# Side-chain edits at the interface of a minibinder and a DUF2249 domain-containing protein

The target is a DUF2249 domain-containing protein.

Target sequence: MAFFPNRSTVASPVPMPAEATRATTTGALDLRALPMPEPMERALAAADALPPGGALSVLTPFMPMPLLEVLAERGLHADAELLPDHGARVCIRRPDPHGPADD

Starting binder sequence: MAELLRELRKLERAMEAVRDYLAWVARVYKRRAALRIARGEASAREARRTAREKIRENRRLNEPLMRRYERRYRETLRAIAAN

Predicted starting complex, target first:
Amino acid sequence: MAFFPNRSTVASPVPMPAEATRATTTGALDLRALPMPEPMERALAAADALPPGGALSVLTPFMPMPLLEVLAERGLHADAELLPDHGARVCIRRPDPHGPADD
Amino acid sequence: MAELLRELRKLERAMEAVRDYLAWVARVYKRRAALRIARGEASAREARRTAREKIRENRRLNEPLMRRYERRYRETLRAIAAN
């Protein structure tokens, strides 16, 4: 269980919303307008959907240390940096177990 | 003027988002500590110390962002007052 959120009585039965699909198309998932806990939950859900070797950028309204901790626990690589205007960018990568072609 | 008022409101919302996040962080780590104590995984002293350390670190990581917002907020107020 990520972040120990209050769990609904039924797990989230609805698949990831189209936002994650749109973010893949644009290269970044902007979560800065969402209230707590949505930025944390949506960032984690999008990261879980990454295929091996996949990468994702998310924009958060804050610097999210607990997210970085959970991602690391799940074997994902994540870096965060403050944005010039507001919020932070979290760059998330799922390693490929076959490794990159080091050519 | 309308642009300055929009910027002021944007900064207010941005600062509120960080404060709400930090309140959520405190609740998460305190609950984690309580669960560790209840499960016998740590002493009350150890679990609470760890939670306080995590909460402080989260505040520290967000201090540069808050300081930037506060500075821009003051600058925006000054610009409004100059008009």

All structures and statements about binding here come from computation, and none from experimental measurement.

## The helix 1 side of the interface

Round 1 puts valine in place of Tyr21 on binder helix 1, and predicted affinity decreases. The tyrosine lies against target Met36, Met40, Phe62, Pro64 and Pro66 and hydrogen-bonds to the backbone of Met63 and Met65. Valine reaches only target Met36, Pro61 and Phe62 and has no hydroxyl to offer. Neighboring binder residues gain contact with target Pro66, but apparently cannot compensate.

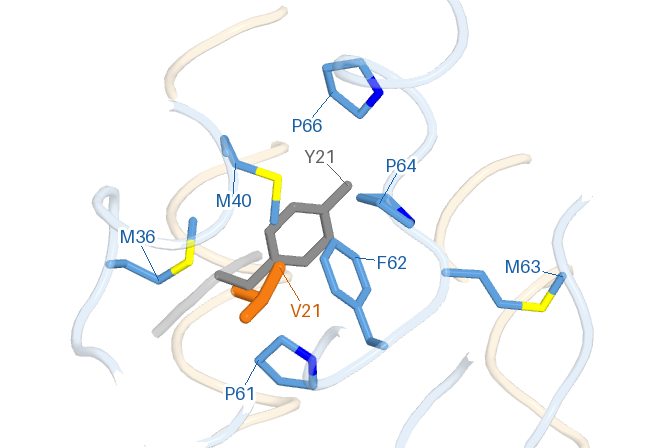
Valine (orange) in place of binder Tyr21 (gray), with target residues including Met36, Met40, Phe62 and Met63 in blue. Throughout, dashed lines are the polar contacts of just the one model drawn; the description keeps to bonds found in a majority of the models.

In round 2, methionine in place of binder Trp24 is computed to be strongly unfavorable. The tryptophan rests on target Phe3, Met36 and Met40, whereas the methionine variant cannot be placed reliably on the target. A flexible chain may be a poor substitute for a broad, rigid ring on this nonpolar surface.

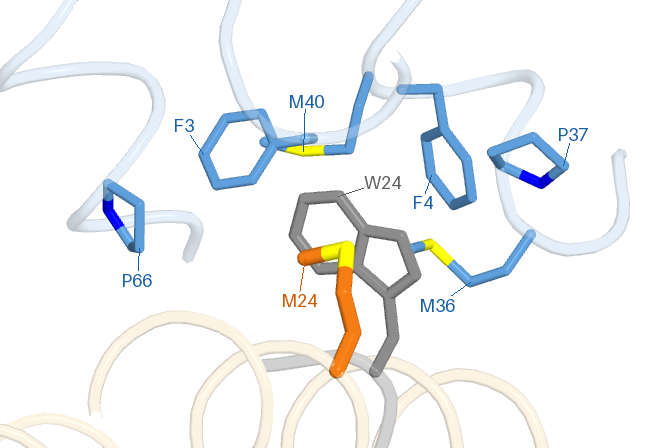
Methionine in place of binder Trp24, with target Phe3, Met36 and Met40.

Round 3 tests lysine in place of binder Arg32, and predicted affinity decreases sharply. Both residues are positively charged and neither holds a stable contact with the target, so the contacts leave this loss unexplained.

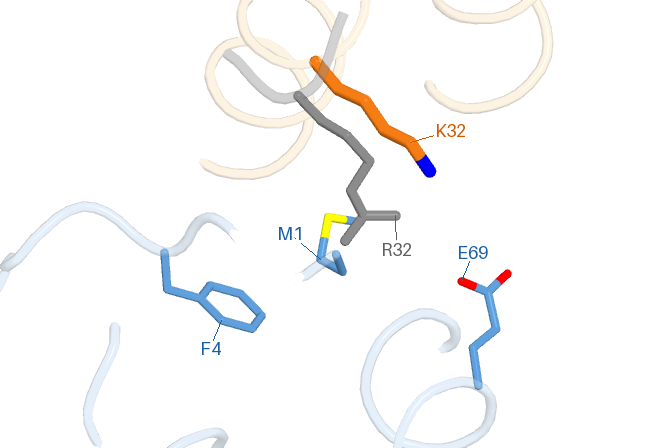
Lysine in place of binder Arg32, with target Met1, Phe4 and Glu69.

With methionine in place of binder Val18 in round 4, predicted affinity increases. Valine only grazes target Pro61 and Phe62, while the longer methionine settles against Phe62, an aromatic partner that plausibly suits its sulfur-containing chain. Binder Val25 also gains contact with target Pro66, and target Glu69 gains packing from binder Tyr29 and a salt bridge from binder Arg32. Although contacts at target His86 and Gly87 are lost, Met18 enters the working design.

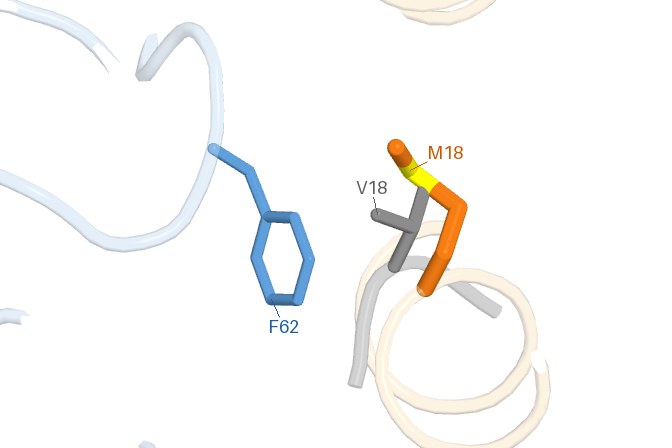
Methionine in place of binder Val18 beside target Phe62, with the old binder overlaid on the new pose.

## The target segment from Phe62 to Met65

Round 5 places aspartate in place of Asn58 on binder helix 2, leaving predicted affinity about the same. These similarly shaped residues both touch target Met65, and the added charge appears to be tolerated. The working design keeps Asn58.

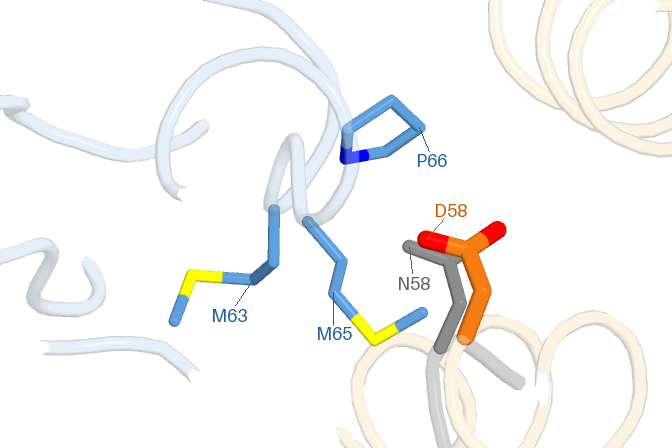
Aspartate in place of binder Asn58, with target Met63, Met65 and Pro66.

Arginine in place of binder Asn62, in round 6, is computed to be highly unfavorable. Both hydrogen-bond to the backbone of target Met63, but arginine leans on Phe62 instead of Met63, and the binder shifts. Helix 1 gains some contacts, while binder Lys54, Glu57 and Asn58 all lose their hold on target Met65. The long side chain probably cannot fit without displacing helix 2.

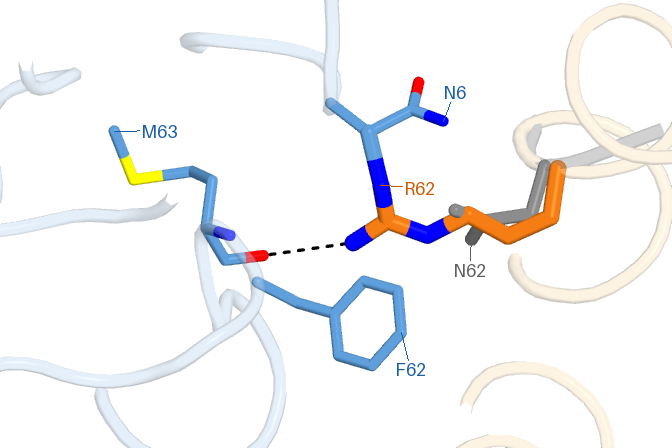
Arginine in place of binder Asn62, with target Asn6, Phe62 and Met63 and the old binder overlaid on the new pose.

Round 7 introduces phenylalanine in place of binder Glu57, and predicted affinity decreases steeply. Either residue contacts target Met65. Despite new contacts elsewhere, binder Lys54 leaves that methionine and binder Pro64 leaves target Leu82, suggesting that the ring disturbs how helix 2 sits.

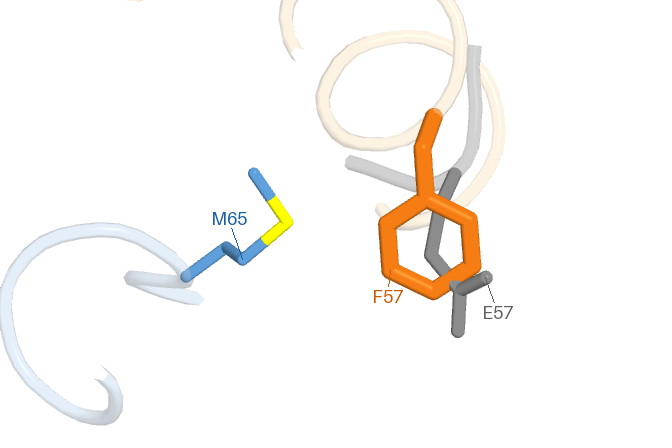
Phenylalanine in place of binder Glu57, beside target Met65.

Round 8 repeats valine in place of binder Tyr21, now alongside Met18, and the edit is computed to be strongly unfavorable. Valine preserves contact with target Met36 and Phe62 but gives up the hydrogen bond to the Met63 backbone, which may contribute to the loss.

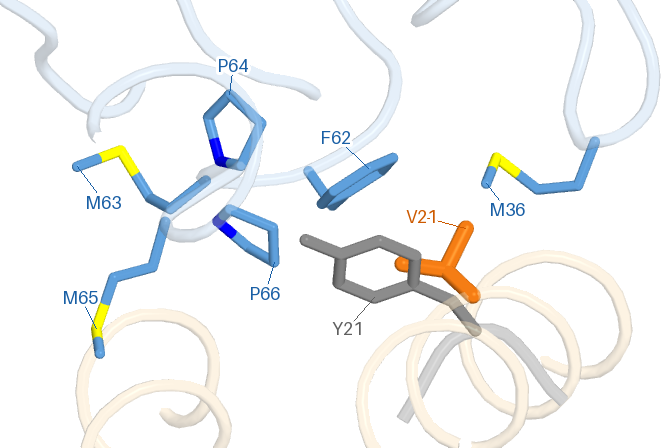
Valine in place of binder Tyr21, with target Met36, Phe62 and Met63.

In round 9, methionine in place of binder Leu61 is computed to be roughly neutral. Both nonpolar side chains lie against target Met63 and Met65 and seem to do the same job. Leu61 stays.

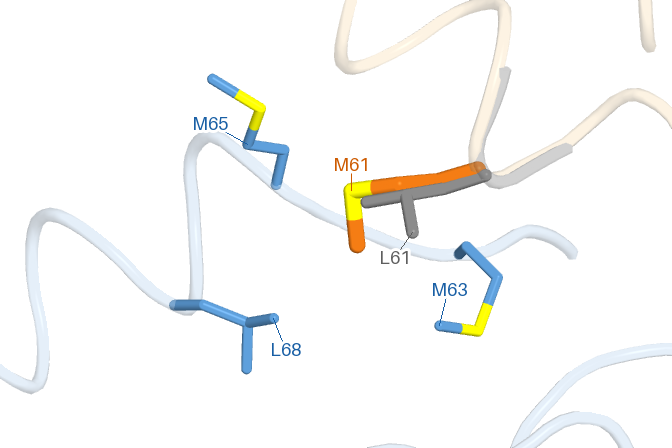
Methionine in place of binder Leu61, with target Met63, Met65 and Leu68.

Valine in place of binder Leu65 brings a large decrease in predicted affinity in round 10. Leucine spans target Phe62 and Leu82, whereas the shorter valine touches only Leu82, so reach probably matters here. The salt bridge from binder Arg72 to target Asp85 also disappears.

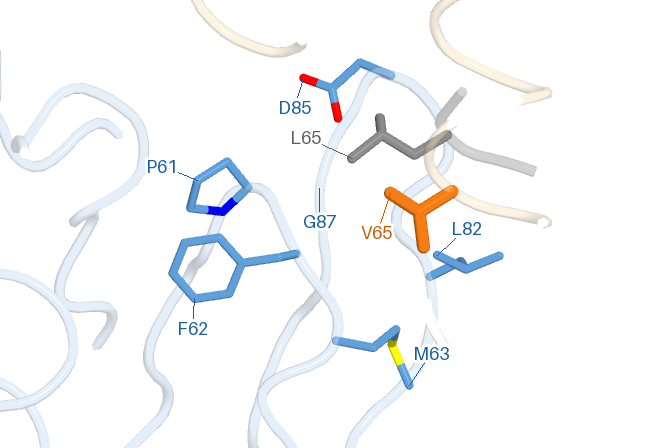
Valine in place of binder Leu65, with target Phe62, Leu82 and Asp85.

## The periphery and the target loop around Asp85

Round 11 tests lysine in place of Arg13 on binder helix 1, with essentially no change in predicted affinity. Neither side chain engages the target consistently, and the working design retains arginine.

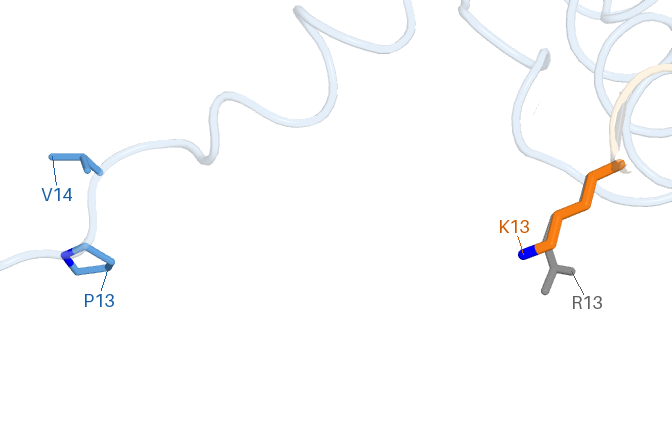
Lysine in place of binder Arg13, with target Pro13 and Val14.

In round 12, glutamate in place of Arg72 on binder helix 2 is computed to be about neutral. The charge reversal removes the salt bridge to target Asp85 and supplies no lasting contact in return, implying that this ion pair contributes little. The edit is not carried forward.

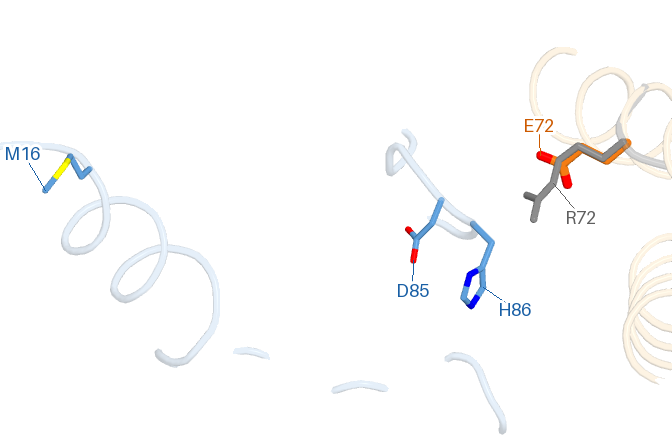
Glutamate in place of binder Arg72, with target Met16, Asp85 and His86.

Phenylalanine in place of binder Arg68, in round 13, is computed to be favorable. Arginine hydrogen-bonds to the backbone of target Leu83, Pro84 and Asp85. The ring instead rests against Asp85, which loses its salt bridge to binder Arg72. Across the interface, binder Trp24 gains target Phe3 and Phe4, and binder Arg27 also meets Phe4. The benefit may come from this distant packing as well as from the ring itself. Phe68 joins the working design.

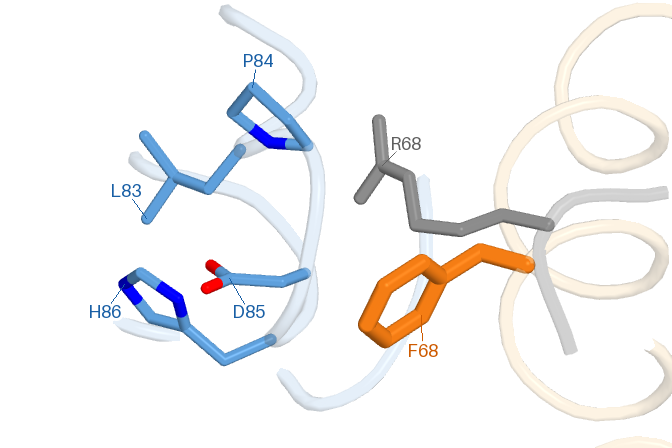
Phenylalanine in place of binder Arg68, with target Leu83, Pro84, Asp85 and His86.

## The nonpolar surface at target Met65, Met36 and Phe62

Round 14 puts leucine in place of binder Glu57, and predicted affinity decreases. Contact with target Met65 persists, but binder Arg27 and Arg31 lose target Phe4, and binder Leu35 loses target Pro5. As with phenylalanine here, a more hydrophobic residue finds no new partner and seems to unsettle packing elsewhere.

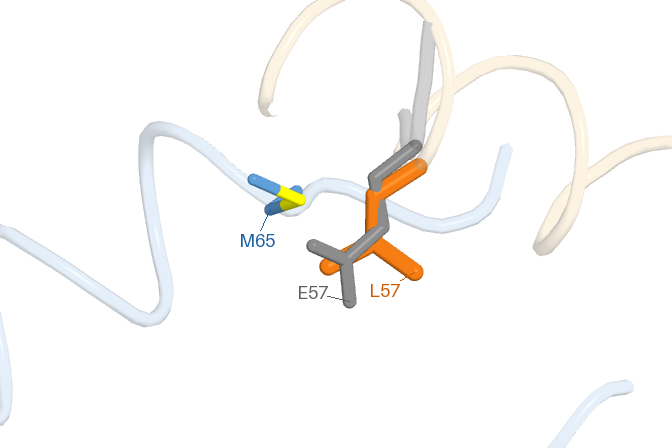
Leucine in place of binder Glu57, beside target Met65.

In round 15, phenylalanine in place of binder Trp24 is computed to be unfavorable. The smaller ring keeps target Met36, Pro37 and Met40 but no longer reaches Phe3, Phe4 or Pro66. Binder Arg27, Arg31 and Leu35 again lose their contacts near the target's N-terminus. Tryptophan's double ring appears to tie these separate stretches of the target together.

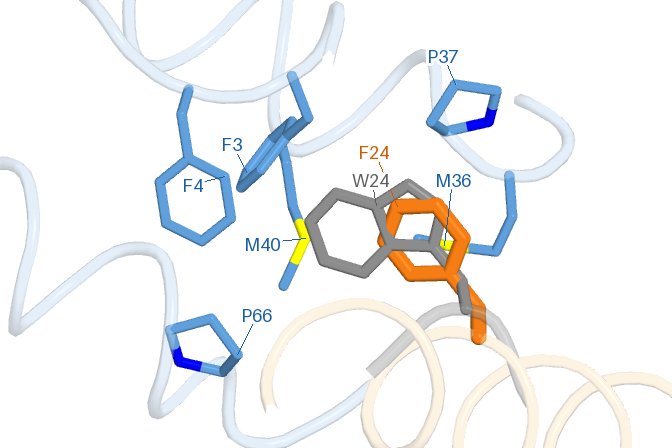
Phenylalanine in place of binder Trp24, with target Phe3, Phe4, Met36, Pro37, Met40 and Pro66.

Round 16 tests glycine in place of binder Tyr21, and predicted affinity increases. Glycine gives up the hydrogen bond to target Met63 and only brushes Met36 and Phe62. However, binder Trp24 and Val25 now reach target Phe62, and binder Val28 meets target Pro66. Removing the side chain plausibly lets its neighbors close in, outweighing glycine's usual cost to helix stability. The working design takes Gly21.

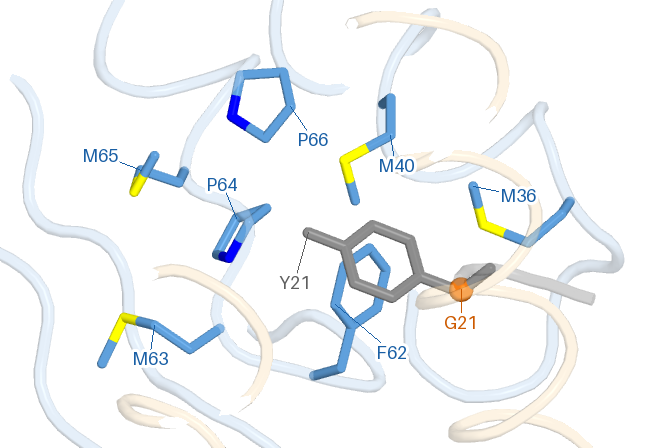
Glycine in place of binder Tyr21, with target Met36, Phe62, Met63 and Pro66.

With valine in place of binder Gly21 in round 17, predicted affinity decreases greatly. Valine adds packing against target Met36, Pro61 and Phe62, yet binder Tyr69 loses its hydrogen bond to the backbone of target Gly87. One reading of all the variants at position 21 is that branched valine offers neither tyrosine's hydrogen bonding nor the room that glycine leaves.

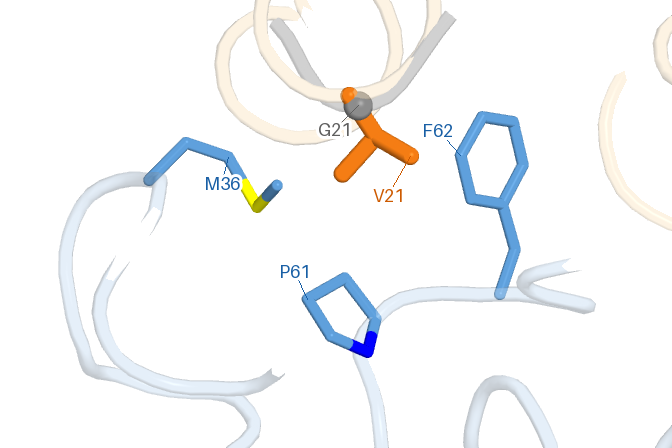
Valine in place of binder Gly21, with target Met36, Pro61 and Phe62.

## The interface as a whole

The best design overall is that of round 16, carrying Met18, Gly21 and Phe68. Its predicted affinity is far higher than that of the starting binder, and its interface is modelled with confidence.

Final binder sequence: MAELLRELRKLERAMEAMRDGLAWVARVYKRRAALRIARGEASAREARRTAREKIRENRRLNEPLMRFYERRYRETLRAIAAN

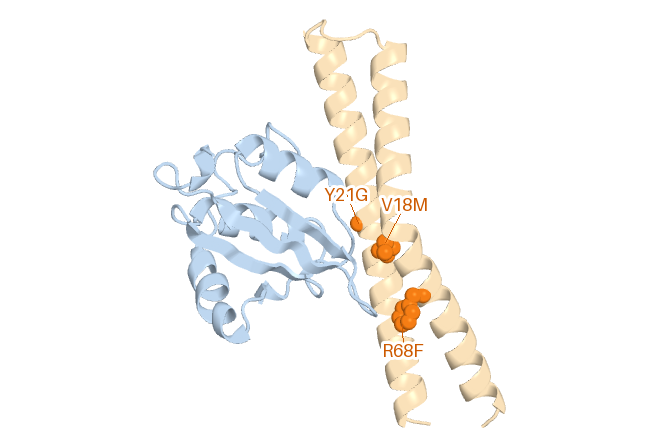
The final complex, with the target pale blue, the binder pale orange and side chains that differ from the start as orange spheres.

On binder helix 1, the predictions favor tryptophan at 24 to span the nonpolar surface formed by target Phe3, Phe4, Met36, Pro37, Met40, Phe62 and Pro66. They also favor methionine at binder position 18 to reach target Phe62, and glycine at 21, apparently to make room for neighboring side chains. Binder Tyr29 and Arg32, together with Lys54 on helix 2, supply polar partners for target Glu69.

On binder helix 2, they favor compact asparagine at 62 against the backbone of target Met63, leucine at 65 beside target Leu82, and phenylalanine at 68 against target Asp85. Next to target Met65, binder position 57 does best with glutamate, while 58 accepts asparagine or aspartate and 61 accepts leucine or methionine. Binder positions 13 and 72 are indifferent to the edits tested.

The binder edits that the predictions advise against are valine at 21 or 65, smaller side chains at 24, lysine at 32, leucine or phenylalanine at 57, and arginine at 62. In these models, the target favors side chains that let both helices sit well, and extra contact at a single position does not ensure a gain.